Target, a toxin from an Oceanospirillales bacterium (possibly one domain of it): MPSFKPIRIADPATRDLQAIAEYTASEWGVKQKESYLNLIKQSFKSLSRSGNIGKKRDEIASELYSYSVKKHVVFFRETKKEFLIIRVLHTRMDMEKQF

Starting nanobody (VHH): QVQLVESGGGLVQAGGSLRLSCAVSGRPLSRFAMGWFRQAPGKEREFVAGISSSGSTTYVADSAKGRFTISRDNAKNSVYLQMDSLKPEDTALYYCAASEILIDSKKLRDFFMDYWGQGTQVTVSS

The site on the target combines a strand, I7 to I9, and the loop before it with a helical surface that includes T14, L17, Q18, L37, K41 and K45. Numbering runs sequentially along each chain and follows no antibody scheme.

The starting binder meets this site through CDR3. Its L102 pairs backbone to backbone with the target strand, while I101, F111 and F112 cover largely nonpolar surface and D114 forms salt bridges with the target's K41 and K45. Every structure and binding outcome here comes from computation, with no experimental measurement behind it. Each round mutates the reference, meaning the best binder so far.

## Round 1

R109H replaces a CDR3 arginine that only grazes target Q18. Predicted affinity is essentially unchanged, and the reference stays. H109 makes a hydrogen bond to Q18, but this apparently offers no more than the arginine's light contact.

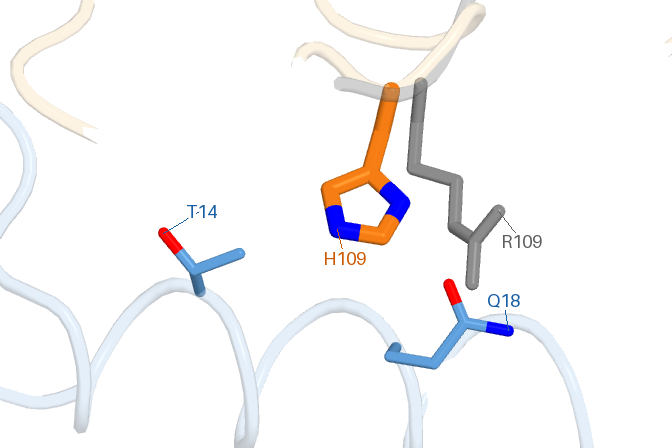
R109H beside target T14 and Q18, with the old side chain in gray, the new one in orange and target residues in blue. The close-ups each come from a single predicted structure, whose polar contacts are dashed; the text counts only contacts that most of the models share.

## Round 2

F111M+D114Q changes the aspartate paired with target K41 and K45, along with a phenylalanine that lies against target L17 and L37 and hydrogen-bonds to K41 through its backbone. The design ranks far worse and is dropped. Its placement on the target is too uncertain to read contacts from. The lost ring, the lost charge or both could be responsible.

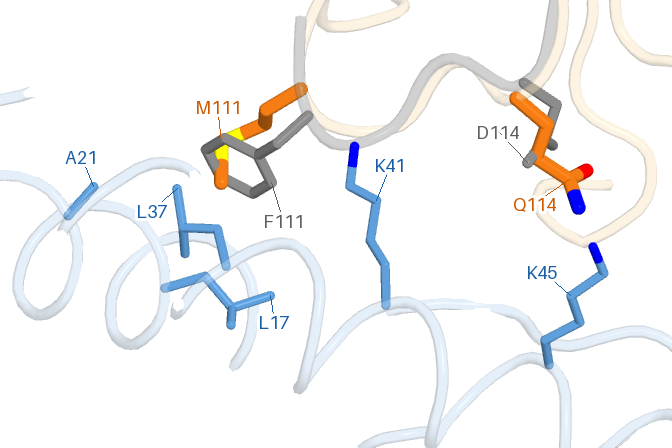
F111M+D114Q with target L17, A21, L37, K41 and K45.

## Round 3

K107Y+D114W puts aromatic rings in place of a lysine that brushes target T14 and the salt-bridging aspartate. Computed binding goes down, so neither mutation is kept. No reliable bound structure emerges, and this round alone cannot separate the two effects.

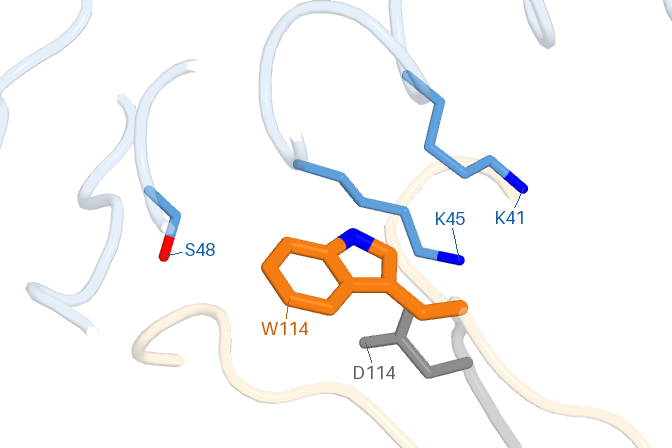
D114W with target K41, K45 and S48.

## Round 4

D114W now comes alone, removing the carboxylate that faces target K41 and K45. The variant is predicted to bind more weakly and is set aside. Its binding geometry is unresolved, but the tryptophan is enough to cause a loss without K107Y, probably because a neutral ring cannot replace the charge pairing.

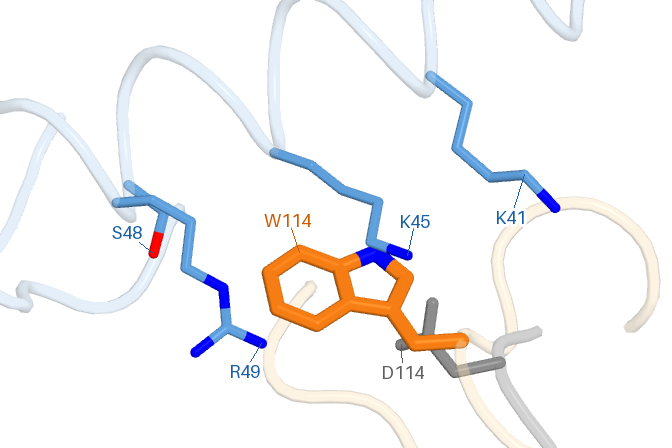
D114W with target K41, K45, S48 and R49.

## Round 5

D114N swaps the same partner of target K41 and K45 for an amide of nearly identical shape. Predicted affinity falls sharply, and D114 stays. There is again no trustworthy complex to inspect. Since asparagine keeps the size and gives up the charge, the negative charge is the likely requirement. Why it costs more than tryptophan is unexplained.

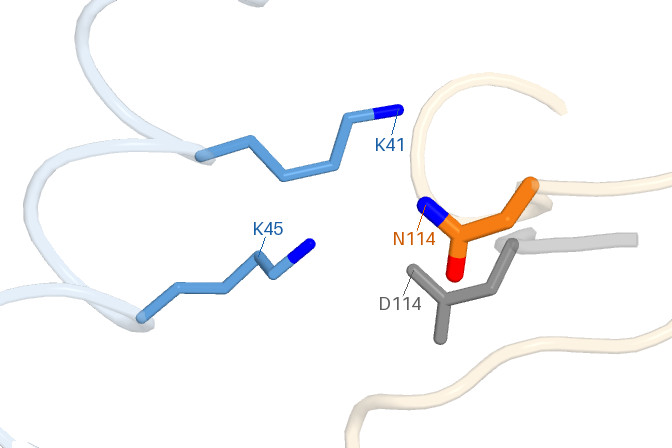
D114N with target K41 and K45.

## Round 6

I103V+K107L alters two CDR3 residues with only glancing contacts, I103 to target I9 and K107 to target T14. The pair ranks better and becomes the reference. V103 lightly touches target T14, while L107 settles against D11 and T14. Closer packing along this helix may account for the gain, though neither mutation is tested alone.

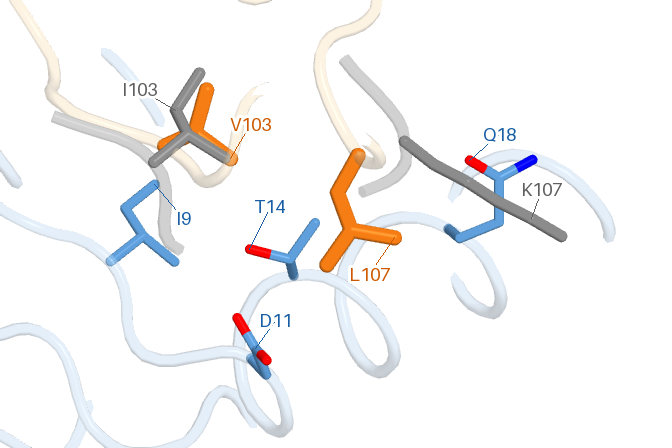
I103V+K107L with target I9, D11, T14 and Q18.

## Round 7

L102Q+F111G removes the ring lying on target L17 and L37. It also puts a polar residue in place of the leucine that rests on target P6 and R8 and pairs with the backbone of I7 and I9. Computed binding goes down steeply, and the reference holds.

The binder shifts position. Q102 only skims target I7 and I9, and G111 has no lasting contact. Binder L107 now reaches target L17, and binder F112 reaches target K41. Losing a hydrophobic anchor while adding a flexible glycine may unseat the loop, but the glutamine could contribute too.

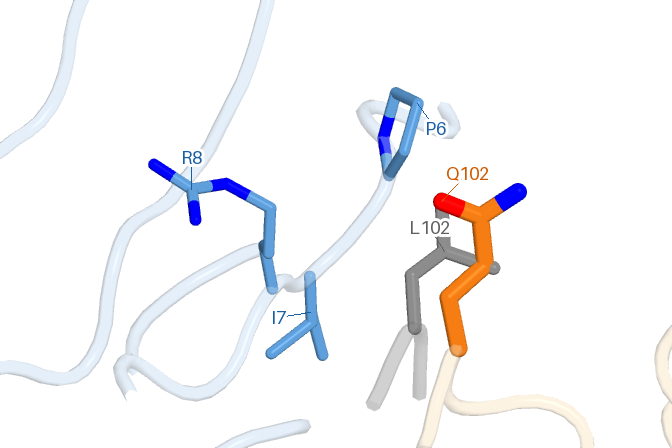
L102Q with target P6, I7 and R8.

## Round 8

R109S shortens the arginine at the fringe of target Q18. The mutation is expected to hurt and is not kept. S109 makes no consistent contact with the target. Given that histidine is tolerated, this position may need enough reach to meet Q18 more than it needs a positive charge.

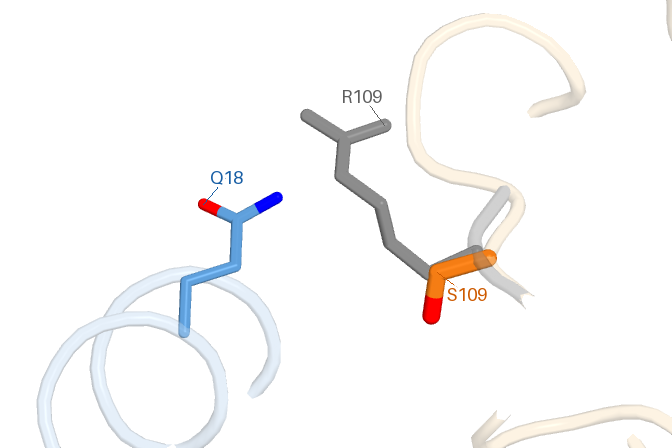
R109S with target Q18.

## Round 9

I101L moves the branch point of a side chain nestled among target I7, I9 and K41. Predicted affinity rises, and L101 joins the reference. It touches the same target residues, while binder L102 gains packing with target I7 and binder F112 loses it with target I9. Leucine may simply fit the space better, although the contacts do not settle this.

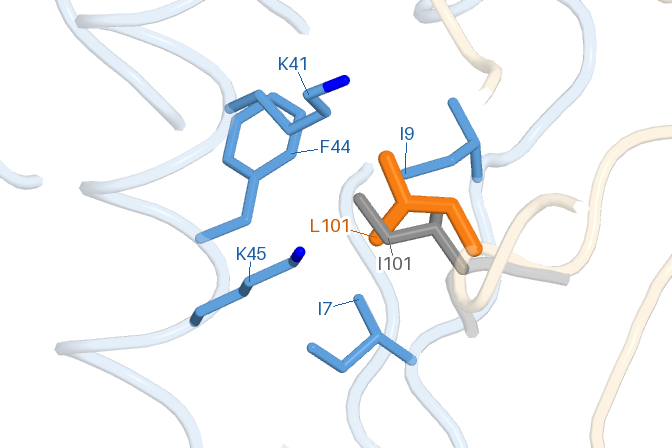
I101L with target I7, I9, K41, F44 and K45.

## Round 10

L102W+S105P enlarges the strand-pairing leucine that covers target P6, I7 and R8, and replaces a serine with no stable target contact. This design is predicted to bind more tightly, and both mutations carry forward.

W102 keeps the backbone hydrogen bonds and lies over target P6 and R8, and R31 in the binder's CDR1 now meets target F4. P105 stays off the target. The indole may offer a broader surface and the proline may stiffen the loop, but the credit cannot be divided.

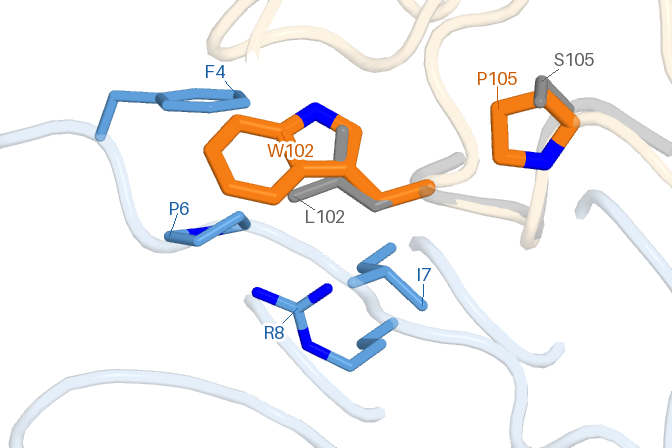
L102W+S105P with target F4, P6, I7 and R8.

## Round 11

W102L+L107G restores leucine over target P6 and R8 and removes the side chain resting on target D11 and T14. Computed binding holds about level, leaving the reference in place.

L102 preserves the strand contacts, while G107 hardly reaches target T14. Binder R109 gains packing with target Q18, and the backbone of binder M113 hydrogen-bonds to target K41. These may compensate, or W102 and L107 may contribute less than their earlier rounds suggest.

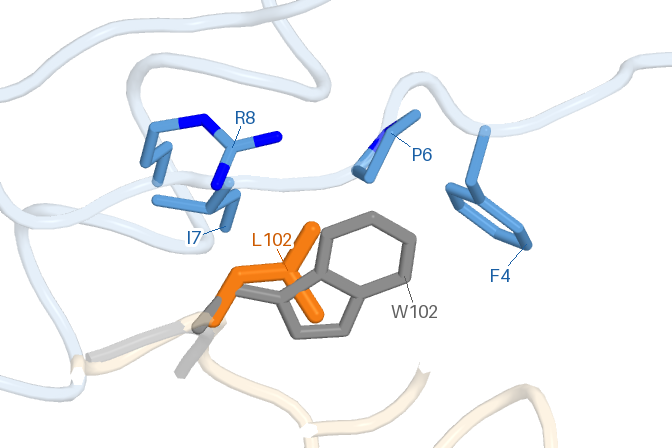
W102L with target F4, P6, I7 and R8.

## Round 12

R31A+F111E trims the arginine on target F4 and puts an acid in place of the ring that now spans target L17, Q18, A21 and L37. The variant ranks far worse and is discarded.

A31 loses touch with the target. E111 retains only target A21 and the backbone bond to K41, and new contacts from binder L107, R109 and F112 to target Q18 do not make up the difference. A charge probably suits this nonpolar patch poorly, though R31A may share in the loss.

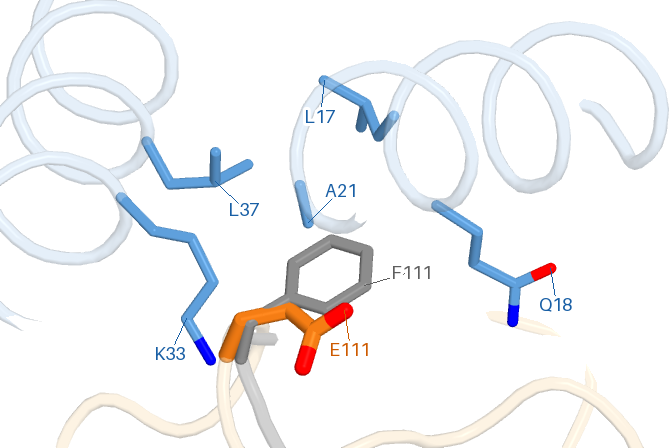
F111E with target L17, Q18, A21, K33 and L37.

## Round 13

W102I exchanges the indole over target P6 and R8 for a smaller, beta-branched side chain. Predicted affinity falls, so W102 stays. I102 keeps the same packing partners and backbone bonds. Binder R31 loses target F4, while binder F112 and M113 pick up target I9 and K41, respectively. Leucine is tolerated alongside L107G in round 11, so shape may matter more than size.

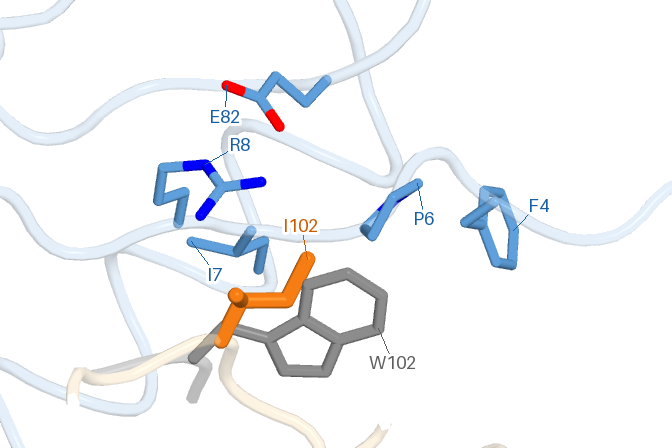
W102I with target F4, P6, I7, R8 and E82.

## Round 14

R31F+R109S replaces one arginine lying against target F4 and another just reaching target Q18. The combination is predicted to bind more weakly and is left behind. F31 still meets F4, but S109 disengages, and binder F111 trades target L17, Q18 and A21 for packing against K41. R109S already hurts alone in round 8, so the effect of F31 remains open.

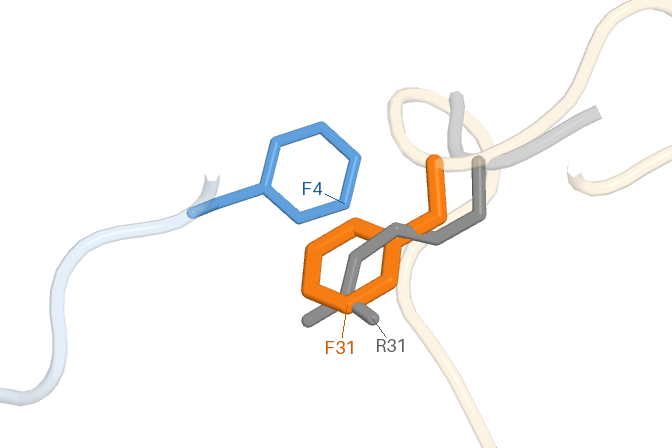
R31F with target F4.

## Round 15

D104T+F112E removes a negative charge close to target D11 and introduces one where a phenylalanine covers target T14 and L17. Predicted affinity falls a long way, and the reference is retained. The complex cannot be modelled with confidence. Placing a carboxylate on largely nonpolar surface plausibly outweighs any relief from repulsion, but D104T is not isolated.

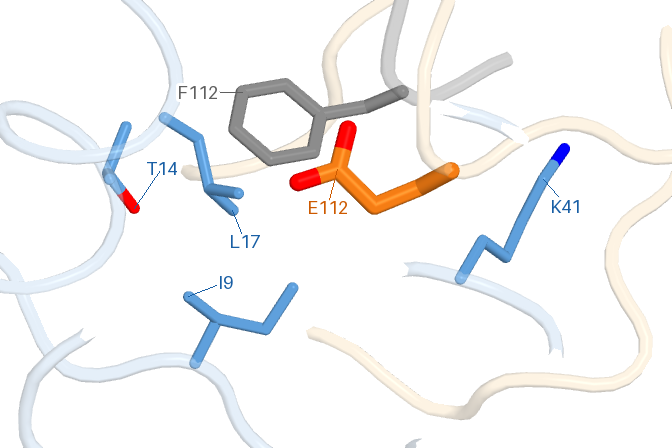
F112E with target I9, T14, L17 and K41.

## Round 16

W102Q+L107T brings polar side chains to the positions that contact target P6 and R8, and target D11 and T14. The design ranks worse and is not adopted. Q102 maintains the strand pairing and touches target P6, I7 and R8, while T107 keeps T14 only. Binder F112 and M113 again gain target I9 and K41. With so much contact preserved, the cause is unclear, though partly burying polar groups may carry a cost.

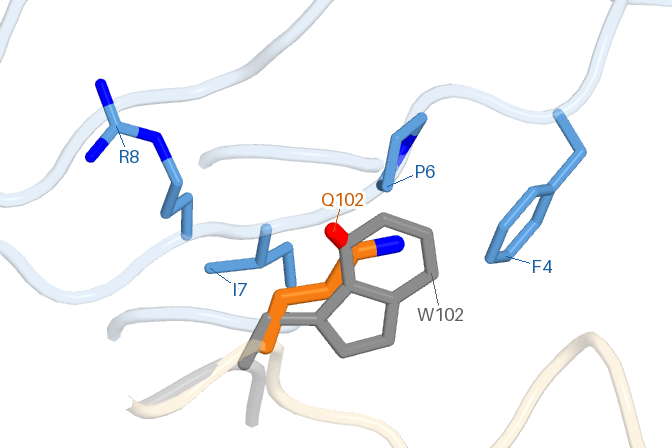
W102Q with target F4, P6, I7 and R8.

## The resulting design

The best design overall carries I101L+L102W+I103V+S105P+K107L, from rounds 6, 9 and 10. It ranks far better than the start, and its interface is modelled with confidence.

Final sequence: QVQLVESGGGLVQAGGSLRLSCAVSGRPLSRFAMGWFRQAPGKEREFVAGISSSGSTTYVADSAKGRFTISRDNAKNSVYLQMDSLKPEDTALYYCAASELWVDPKLLRDFFMDYWGQGTQVTVSS

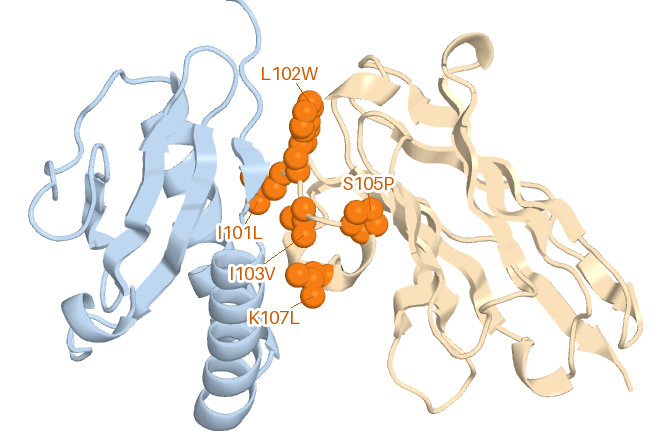
The whole final complex, with the target in pale blue, the binder in pale orange and the side chains that differ from the start as orange spheres.

## What this target wants

The predictions favor a CDR3 that pairs with the target strand, covers the adjoining nonpolar surface and presents acid to the target's lysines. The clearest case is binder D114, opposite target K41 and K45, where every replacement tried ranks worse. Binder E100 also forms a salt bridge with K45 in the final model.

At binder 101, leucine is favored over isoleucine and ends up among target I7, I9, K41 and F44. Position 102 supplies backbone bonds to target I7 and I9, with tryptophan preferred to isoleucine and leucine apparently workable. Binder F111 and F112 are best left as hydrophobic rings around target L17, although that evidence comes entirely from paired mutations. Position 109 favors a side chain that reaches target Q18, such as arginine or histidine. Binder V103, P105 and L107 belong to favorable pairs, but their separate value is unknown.

The predictions argue against neutralizing 114, shortening 109 to serine, or trading the rings at 111 and 112 for acids, and against glycine at 111.